Ranking antibody Fv variants against the transcriptional repressor DicA

The target was the transcriptional repressor DicA: MGNYLADRRMELGLTQKEISEMVGVSEATVSRWESGAIANMRRDKIKRYAEVLKVSPTFIMSGKADSKTTSAPTLSQTETYLLEKFRALDSRGQSAVLNTLEHEYQAMHGDGLSDSLSGTLKHISG

The starting Fv, numbered sequentially along each chain, was: VH: QVQLVQSGAEVKKPGSSVKVSCKASGGTLINVWYSWVRQAPGQGLEYLGWIIPYLDMTKYNEKFKGRVTITADKSTSTAYMELSSLRSEDTAVYYCARIQRGRDKSLTERDYWGQGTMVTVSS VL: DVVMTQSPLSLPVTLGQPASISCRSSQSLLDSYGNNYLYWFQQRPGQSPRRLIYKASNRDSGVPDRFSGSGSGTDFTLKISRVEAEDVGVYYCMQSYSLSWTFGQGTKLEIK

The two are predicted to dock like this:
Amino acid sequence: MGNYLADRRMELGLTQKEISEMVGVSEATVSRWESGAIANMRRDKIKRYAEVLKVSPTFIMSGKADSKTTSAPTLSQTETYLLEKFRALDSRGQSAVLNTLEHEYQAMHGDGLSDSLSGTLKHISG
Amino acid sequence: QVQLVQSGAEVKKPGSSVKVSCKASGGTLINVWYSWVRQAPGQGLEYLGWIIPYLDMTKYNEKFKGRVTITADKSTSTAYMELSSLRSEDTAVYYCARIQRGRDKSLTERDYWGQGTMVTVSS
Amino acid sequence: DVVMTQSPLSLPVTLGQPASISCRSSQSLLDSYGNNYLYWFQQRPGQSPRRLIYKASNRDSGVPDRFSGSGSGTDFTLKISRVEAEDVGVYYCMQSYSLSWTFGQGTKLEIK
Repeated sequence: MGNYLADRRMELGLTQKEISEMVGVSEATVSRWESGAIANMRRDKIKRYAEVLKVSPTFIMSGKADSKTTSAPTLSQTETYLLEKFRALDSRGQSAVLNTLEHEYQAMHGDGLSDSLSGTLKHISG
Repeated sequence: QVQLVQSGAEVKKPGSSVKVSCKASGGTLINVWYSWVRQAPGQGLEYLGWIIPYLDMTKYNEKFKGRVTITADKSTSTAYMELSSLRSEDTAVYYCARIQRGRDKSLTERDYWGQGTMVTVSS
Repeated sequence: DVVMTQSPLSLPVTLGQPASISCRSSQSLLDSYGNNYLYWFQQRPGQSPRRLIYKASNRDSGVPDRFSGSGSGTDFTLKISRVEAEDVGVYYCMQSYSLSWTFGQGTKLEIK
């Protein structure tokens, strides 16, 4: 089950336990929500969960961005194109893109993947 | 390579406040935490709290509830810790740390520490 | 709060010999994915803390392989296979399983 709530949580680098404490429910409840058991979620929990995940309540209940309320600040045409292509990928493709993006970001802003099996050097342009 | 540079040492009187800054050399990601830790002379490490700047979410150690405020300025990649109503027992080195978490459970986590800021509270 | 208890609190070791530090938590640190949110930190004299081990058993980048972490649930161990002079300092375990993060008391490692 590729539940969109689990995907968003992992994108933020949060554990189910941390979500449970931030929302005020059991870890088991978060696990059930991430498996799709959301039909009886109380309105206050929907609101809080949306706040914690920084998404709309519509996203909590459907996994779909509300086209009217989920818009980030204005996206460039290039950013919109990238997002559309990313969304069209399967989970393998999305993981591959995210891994590459994170690698390139770390090379500019951190240690990079210095301990990888390949021994990839950190950014060396000076 | 992310480096954390903290503001300089401070000498304060009891009852006053101190605000320590922690500037990161890298950009801000949605999966980053800043934490603040202190160490009194000859003592162990003690958390003050943390902030997730992207979510604007904080958690404070209950020992310091009401006296600690942790904030972040995403535009400057700077975290701040303010401790109010200072007492002599607040004399310590204050550290910031930046934790970058992987986006799934297989990614490595990165942990960066500032150089520490000595805060001395004396009359 | 999750209480982290280290033993021993003082650990004199002969250079080149192994060292072992125990950490016990008052609650399980194991999540439903099998991760233990237990971390080991080293603080050399006069320096900032540095993380050695994340998620109980994973060495951070640049940490020598003579350091290893093990354990699960409530009982964890940091081992140094052969202590070197640069290993002098205080070692802390730390949990981040709950949002209220806590350190152990520290173990001071000294060369005798």

All structures and effects on binding described here were computed, and are best read as plausible predictions rather than measurements.

Mutant 1. Heavy-chain Asn31Thr changed a CDR-H1 residue that only grazed target Glu11, Leu12 and Gly13. Compared with the parent sequence, its predicted binding was judged far worse, and Asn31 stayed. No reliable pose emerged. Threonine branches close to the backbone and may have disturbed the loop, but the faint original contacts did not explain so large a loss.

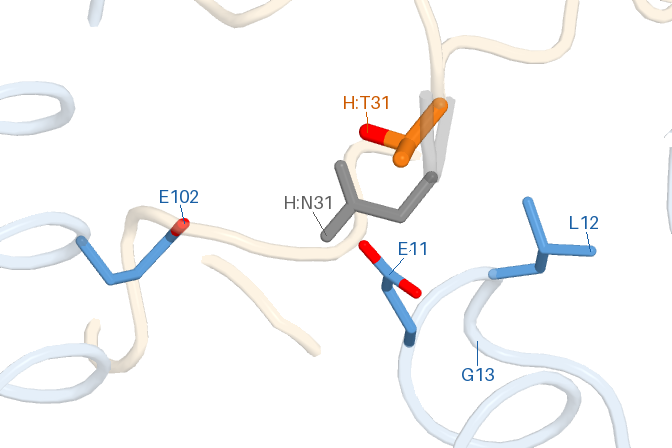
Heavy-chain Asn31Thr, with the old side chain in gray, the new one in orange, and target residues including Glu11, Leu12 and Gly13 in blue. The close-ups each come from a single predicted structure, whose polar contacts are dashed; the description keeps to bonds found in a majority of the models.

Mutant 2. Heavy-chain Gln100Glu put a negative charge at a CDR-H3 position with no persistent target contact. The resulting complex was predicted to be tighter, and this mutant became the parent sequence. Glu100 made no steady contact either, although the pose shifted and heavy-chain Ile30 stopped resting against target Glu11. Any benefit was presumably indirect, perhaps through the conformation of this arginine-rich loop.

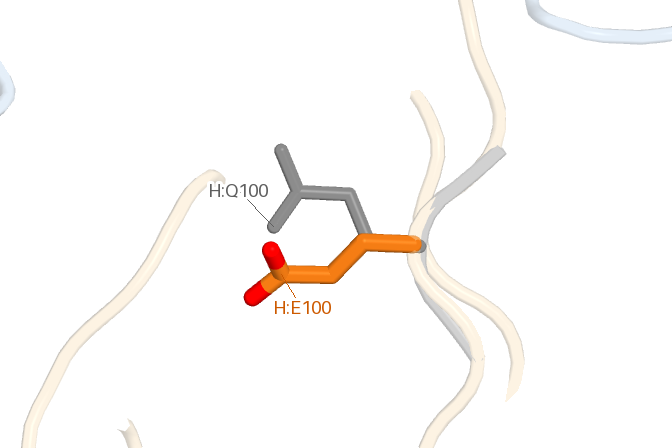
Heavy-chain Gln100Glu, with no target residue near enough to be drawn.

Mutant 3. Light-chain Ser98Thr added a methyl group to a CDR-L3 residue that brushed target Glu21. The expected effect on affinity was detrimental, so serine was kept. Threonine made the same marginal contact in a shifted pose. The contacts offered no clear cause, though branching may have unsettled the neighbouring light-chain Tyr97 and Leu99.

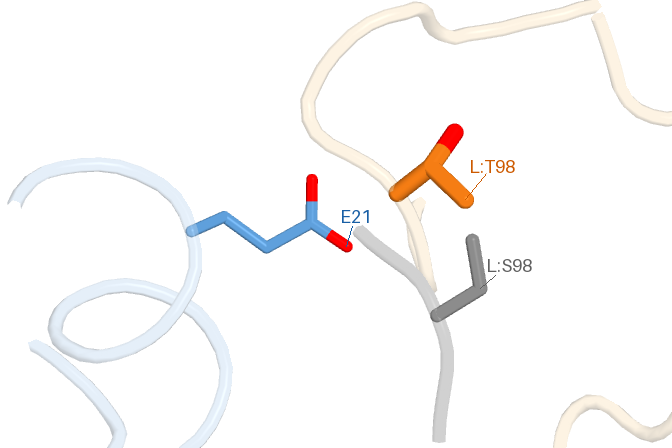
Light-chain Ser98Thr beside target Glu21.

Mutant 4. Light-chain Tyr97Phe removed the hydroxyl from a CDR-L3 residue that lay against target Lys17 and hydrogen-bonded to target Glu27. This form was predicted to grip the target far less tightly and was set aside. It could not be placed with confidence. Because phenylalanine keeps the ring, the result pointed to the hydroxyl, a good donor to a carboxylate, as the important feature.

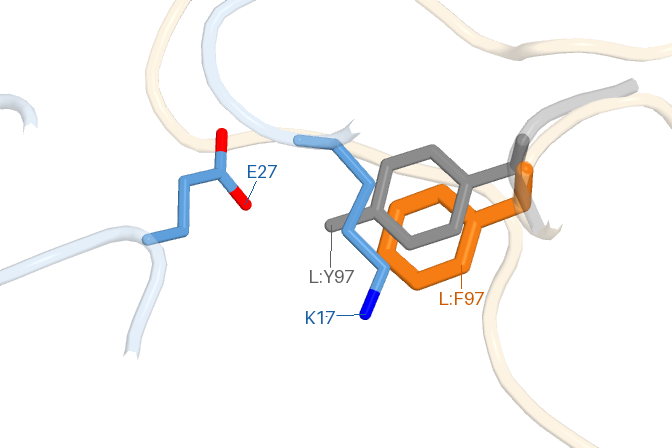
Light-chain Tyr97Phe with target Lys17 and Glu27.

Mutant 5. Heavy-chain Gly27Arg introduced a long, charged side chain at a CDR-H1 position lacking any steady target contact. The mutation destabilized the modelled complex and was dropped. Arginine found no lasting partner, and the pose moved. Glycine permits backbone angles that other residues disfavor, which this loop may have needed.

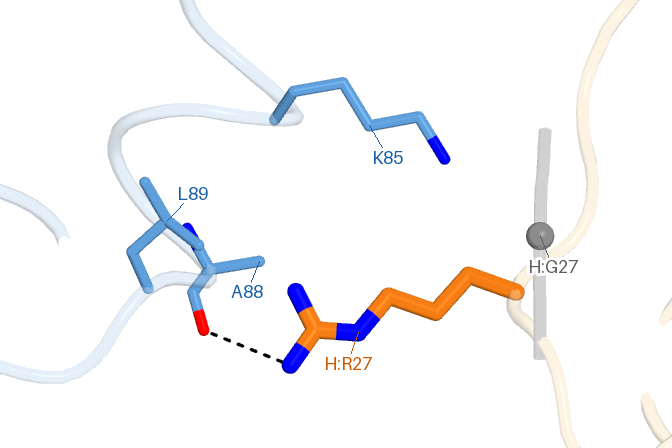
Heavy-chain Gly27Arg with target Lys85, Ala88 and Leu89.

Mutant 6. Heavy-chain Arg101Leu replaced a CDR-H3 residue that sat against target Gly13, hydrogen-bonded to its backbone and formed a salt bridge with target Glu18. Its computed binding was judged much worse than that of the parent sequence, which was retained. No dependable pose was found. Leucine has neither a charge nor a side-chain donor, so losing both polar interactions was the likely cause.

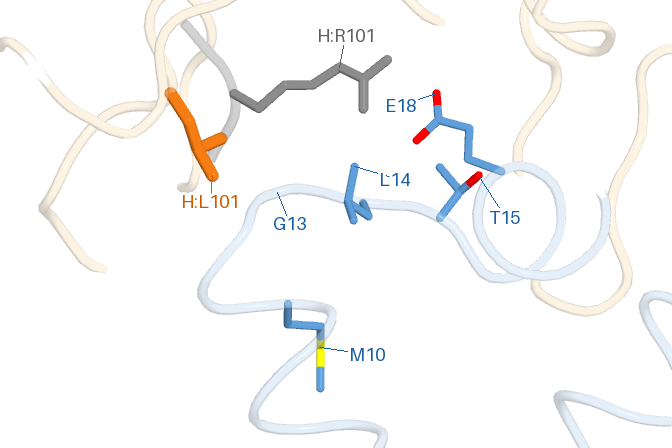
Heavy-chain Arg101Leu among target Met10, Gly13, Leu14, Thr15 and Glu18.

Mutant 7. Heavy-chain Leu55Trp enlarged a CDR-H2 residue that nestled against target Leu12 and Lys54. The complex was predicted to be far looser, and leucine remained. The mutant had no well-defined placement. Leucine suits the hydrocarbon parts of those target side chains, whereas the rigid indole was probably too large for the space.

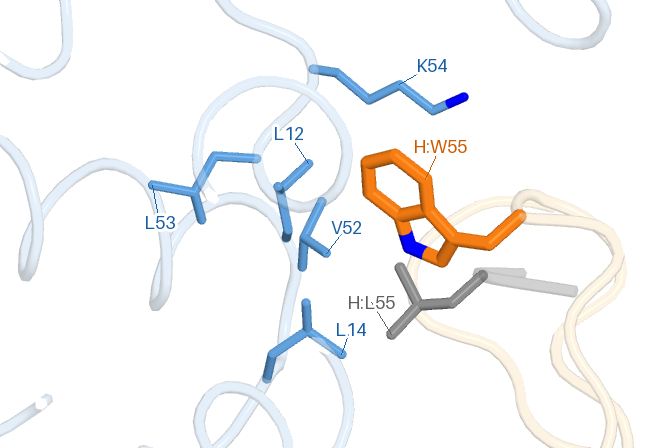
Heavy-chain Leu55Trp with target Leu12, Leu14, Val52, Leu53 and Lys54.

Mutant 8. Light-chain Ser32His altered a CDR-L1 residue that hydrogen-bonded to target Gln16. The predicted effect on affinity was strongly detrimental, and the mutation was discarded. No trustworthy pose was available to inspect. Histidine can also form hydrogen bonds, so the difficulty may have been fitting a ring where a small hydroxyl had sat.

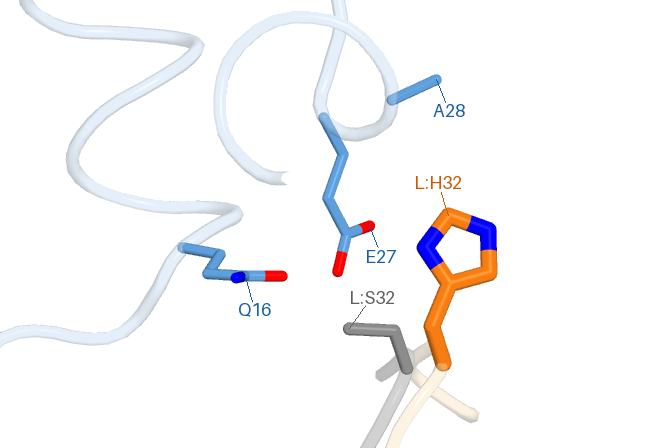
Light-chain Ser32His near target Gln16, Glu27 and Ala28.

Mutant 9. Heavy-chain Trp33Tyr exchanged aromatics at a CDR-H1 position that packed against target Leu14 and Glu18. The tyrosine form was expected to hold the target less tightly, so tryptophan was kept. In the shifted pose, tyrosine hydrogen-bonded to target Glu18 and the backbone of Gly13. Heavy-chain Ile30 and Leu55 gained packing against target Glu11 and Leu14, respectively, and light-chain Ser32 gained a backbone hydrogen bond to target Gln16. These additions apparently failed to replace the broad indole surface, perhaps because new hydrogen bonds must first displace water.

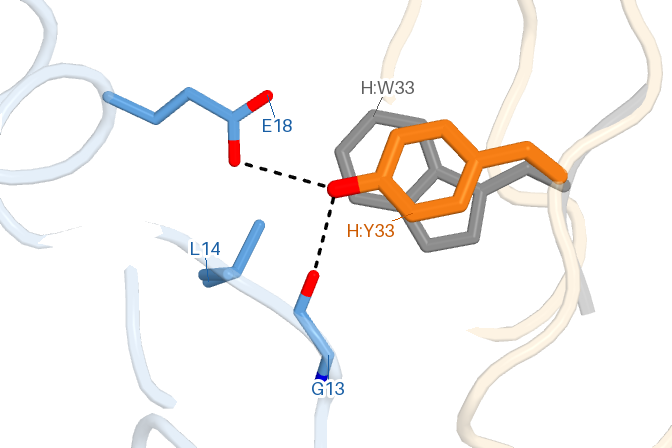
Heavy-chain Trp33Tyr with target Gly13, Leu14 and Glu18.

Mutant 10. Heavy-chain Asp104Arg reversed the charge of a CDR-H3 residue in glancing contact with target Met10. It greatly destabilized the predicted complex and was not carried forward. No convincing pose remained. The aspartate may have helped organize a loop already rich in positive charge, a role that arginine could not fill.

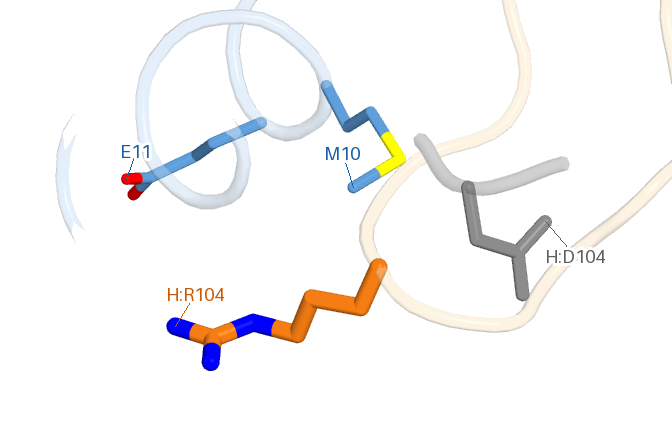
Heavy-chain Asp104Arg near target Met10 and Glu11.

Mutant 11. Heavy-chain Arg101Asn put a short amide in place of the arginine that engaged target Gly13 and Glu18. Against the parent sequence, its modelled binding was judged far worse, and arginine stayed. As with leucine, the binder could not be reliably positioned. Polarity alone seemed insufficient, suggesting that the site needed arginine's reach and positive charge.

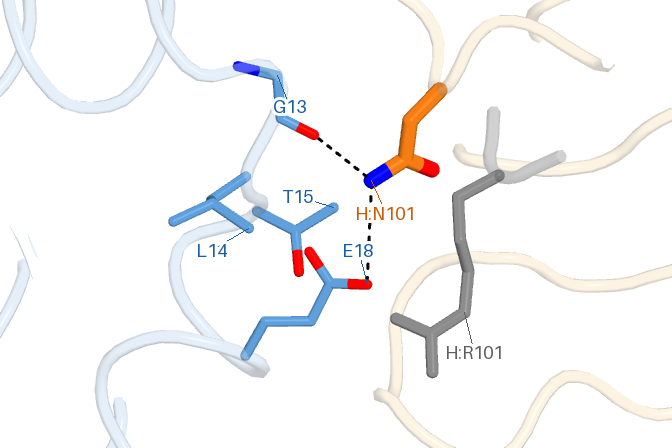
Heavy-chain Arg101Asn with target Gly13, Leu14, Thr15 and Glu18.

Mutant 12. Heavy-chain Asp104Leu substituted a hydrophobic side chain for the aspartate that skimmed target Met10. The computed complex was much looser, and the parent sequence stood. Leucine also scarcely reached Met10, while the pose moved and heavy-chain Arg101 lost its packing against target Gly13. Both replacements at this position removed the carboxylate, consistent with a role for it in shaping CDR-H3.

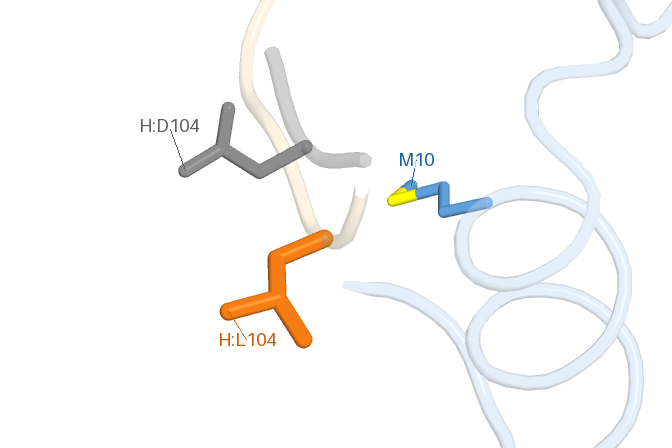
Heavy-chain Asp104Leu beside target Met10.

Mutant 13. Light-chain Tyr33Asp replaced a CDR-L1 residue that hydrogen-bonded to target Arg9 and Gln16 and also leaned on the latter. The expected effect on affinity was beneficial, and the mutation joined heavy-chain Gln100Glu in the parent sequence. Aspartate only brushed target Thr15, but in the shifted pose light-chain Ser32 gained a hydrogen bond to target Glu27. Light-chain Asp31 also came close to that glutamate, a potentially repulsive pairing. The smaller residue may have let the loop settle more favorably overall, though the contacts alone did not establish why.

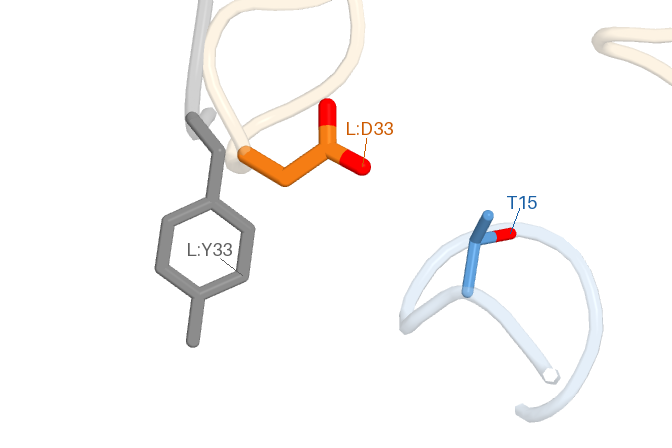
Light-chain Tyr33Asp beside target Thr15.

Mutant 14. Light-chain Leu29Val shortened a CDR-L1 side chain with no sustained target contact. This form was predicted to grip the target more tightly and became the parent sequence. Valine likewise made no steady contact, although the pose changed. Altered packing beneath the loop was a possible explanation, but the interface showed no direct one.

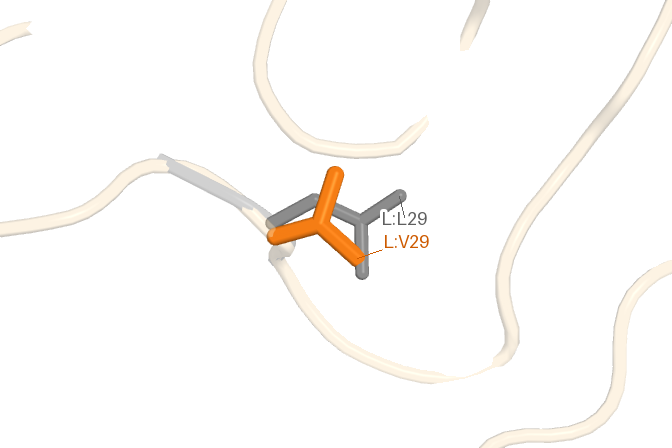
Light-chain Leu29Val, with no target residue close enough to appear.

Mutant 15. Light-chain Tyr97Asn placed a small amide where tyrosine had packed against target Lys17 and hydrogen-bonded to target Glu27. The mutation destabilized the modelled complex, so tyrosine was retained. In a shifted pose, asparagine still touched Lys17 but lacked the bond to Glu27. Together with the phenylalanine result, this suggested that the position needed a donor long enough to reach the carboxylate.

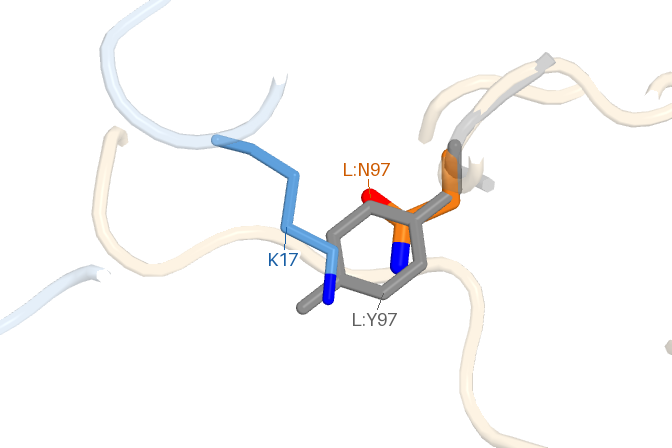
Light-chain Tyr97Asn beside target Lys17.

The best design overall carried heavy-chain Gln100Glu with light-chain Tyr33Asp and Leu29Val. Its predicted binding ranked far above that of the starting Fv, and its interface was modelled with moderate confidence.

Its sequence was: VH: QVQLVQSGAEVKKPGSSVKVSCKASGGTLINVWYSWVRQAPGQGLEYLGWIIPYLDMTKYNEKFKGRVTITADKSTSTAYMELSSLRSEDTAVYYCARIERGRDKSLTERDYWGQGTMVTVSS VL: DVVMTQSPLSLPVTLGQPASISCRSSQSVLDSDGNNYLYWFQQRPGQSPRRLIYKASNRDSGVPDRFSGSGSGTDFTLKISRVEAEDVGVYYCMQSYSLSWTFGQGTKLEIK

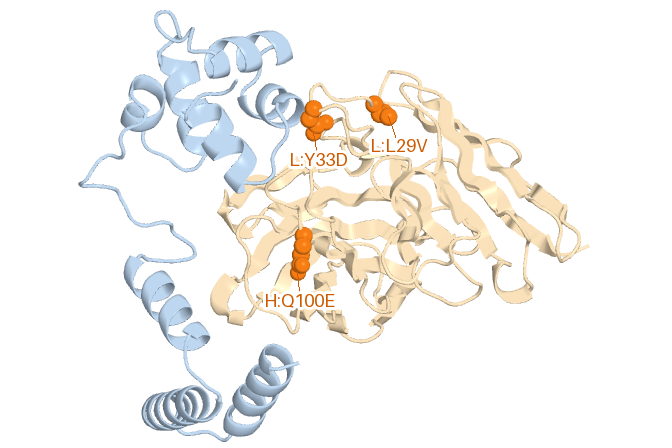
The whole final complex, with the target in pale blue, the binder in pale orange and the side chains that differ from the start as orange spheres.

Against DicA, the predictions favored hydrophobic packing combined with precisely placed polar groups. Heavy-chain Trp33 supplied a broad ring against target Leu14 and Glu18, and heavy-chain Tyr54 and Leu55 covered target Leu12 and Lys54. Heavy-chain Met57 met target Met22 and Val52, while heavy-chain Ile30 rested on target Glu11 in the final model. Heavy-chain position 101 called for a long, positive side chain, with arginine linking the target's Gly13 backbone and Glu18.

On the light-chain side, the favored features were a small hydroxyl at Ser32, bonding to target Gln16 and Glu27, and a long-reaching one at Tyr97, also bonding to target Glu27. Light-chain Asp31 and Tyr37 lay against target Thr15, light-chain Ser98 hydrogen-bonded to target Glu21, and light-chain Leu99 packed against target Glu18, Glu21 and Met22.

The predictions disfavored extra bulk at heavy-chain Leu55 and light-chain Ser32, a smaller ring at heavy-chain Trp33, and loss of the polar contacts of heavy-chain Arg101 or light-chain Tyr97. They also favored keeping heavy-chain Gly27, Asn31 and Asp104 and light-chain Ser98, despite their sparse contacts at the time of mutation. The preferred changes lay around the main contacts: acidic residues at heavy-chain 100 and light-chain 33, and a smaller hydrophobic residue at light-chain 29.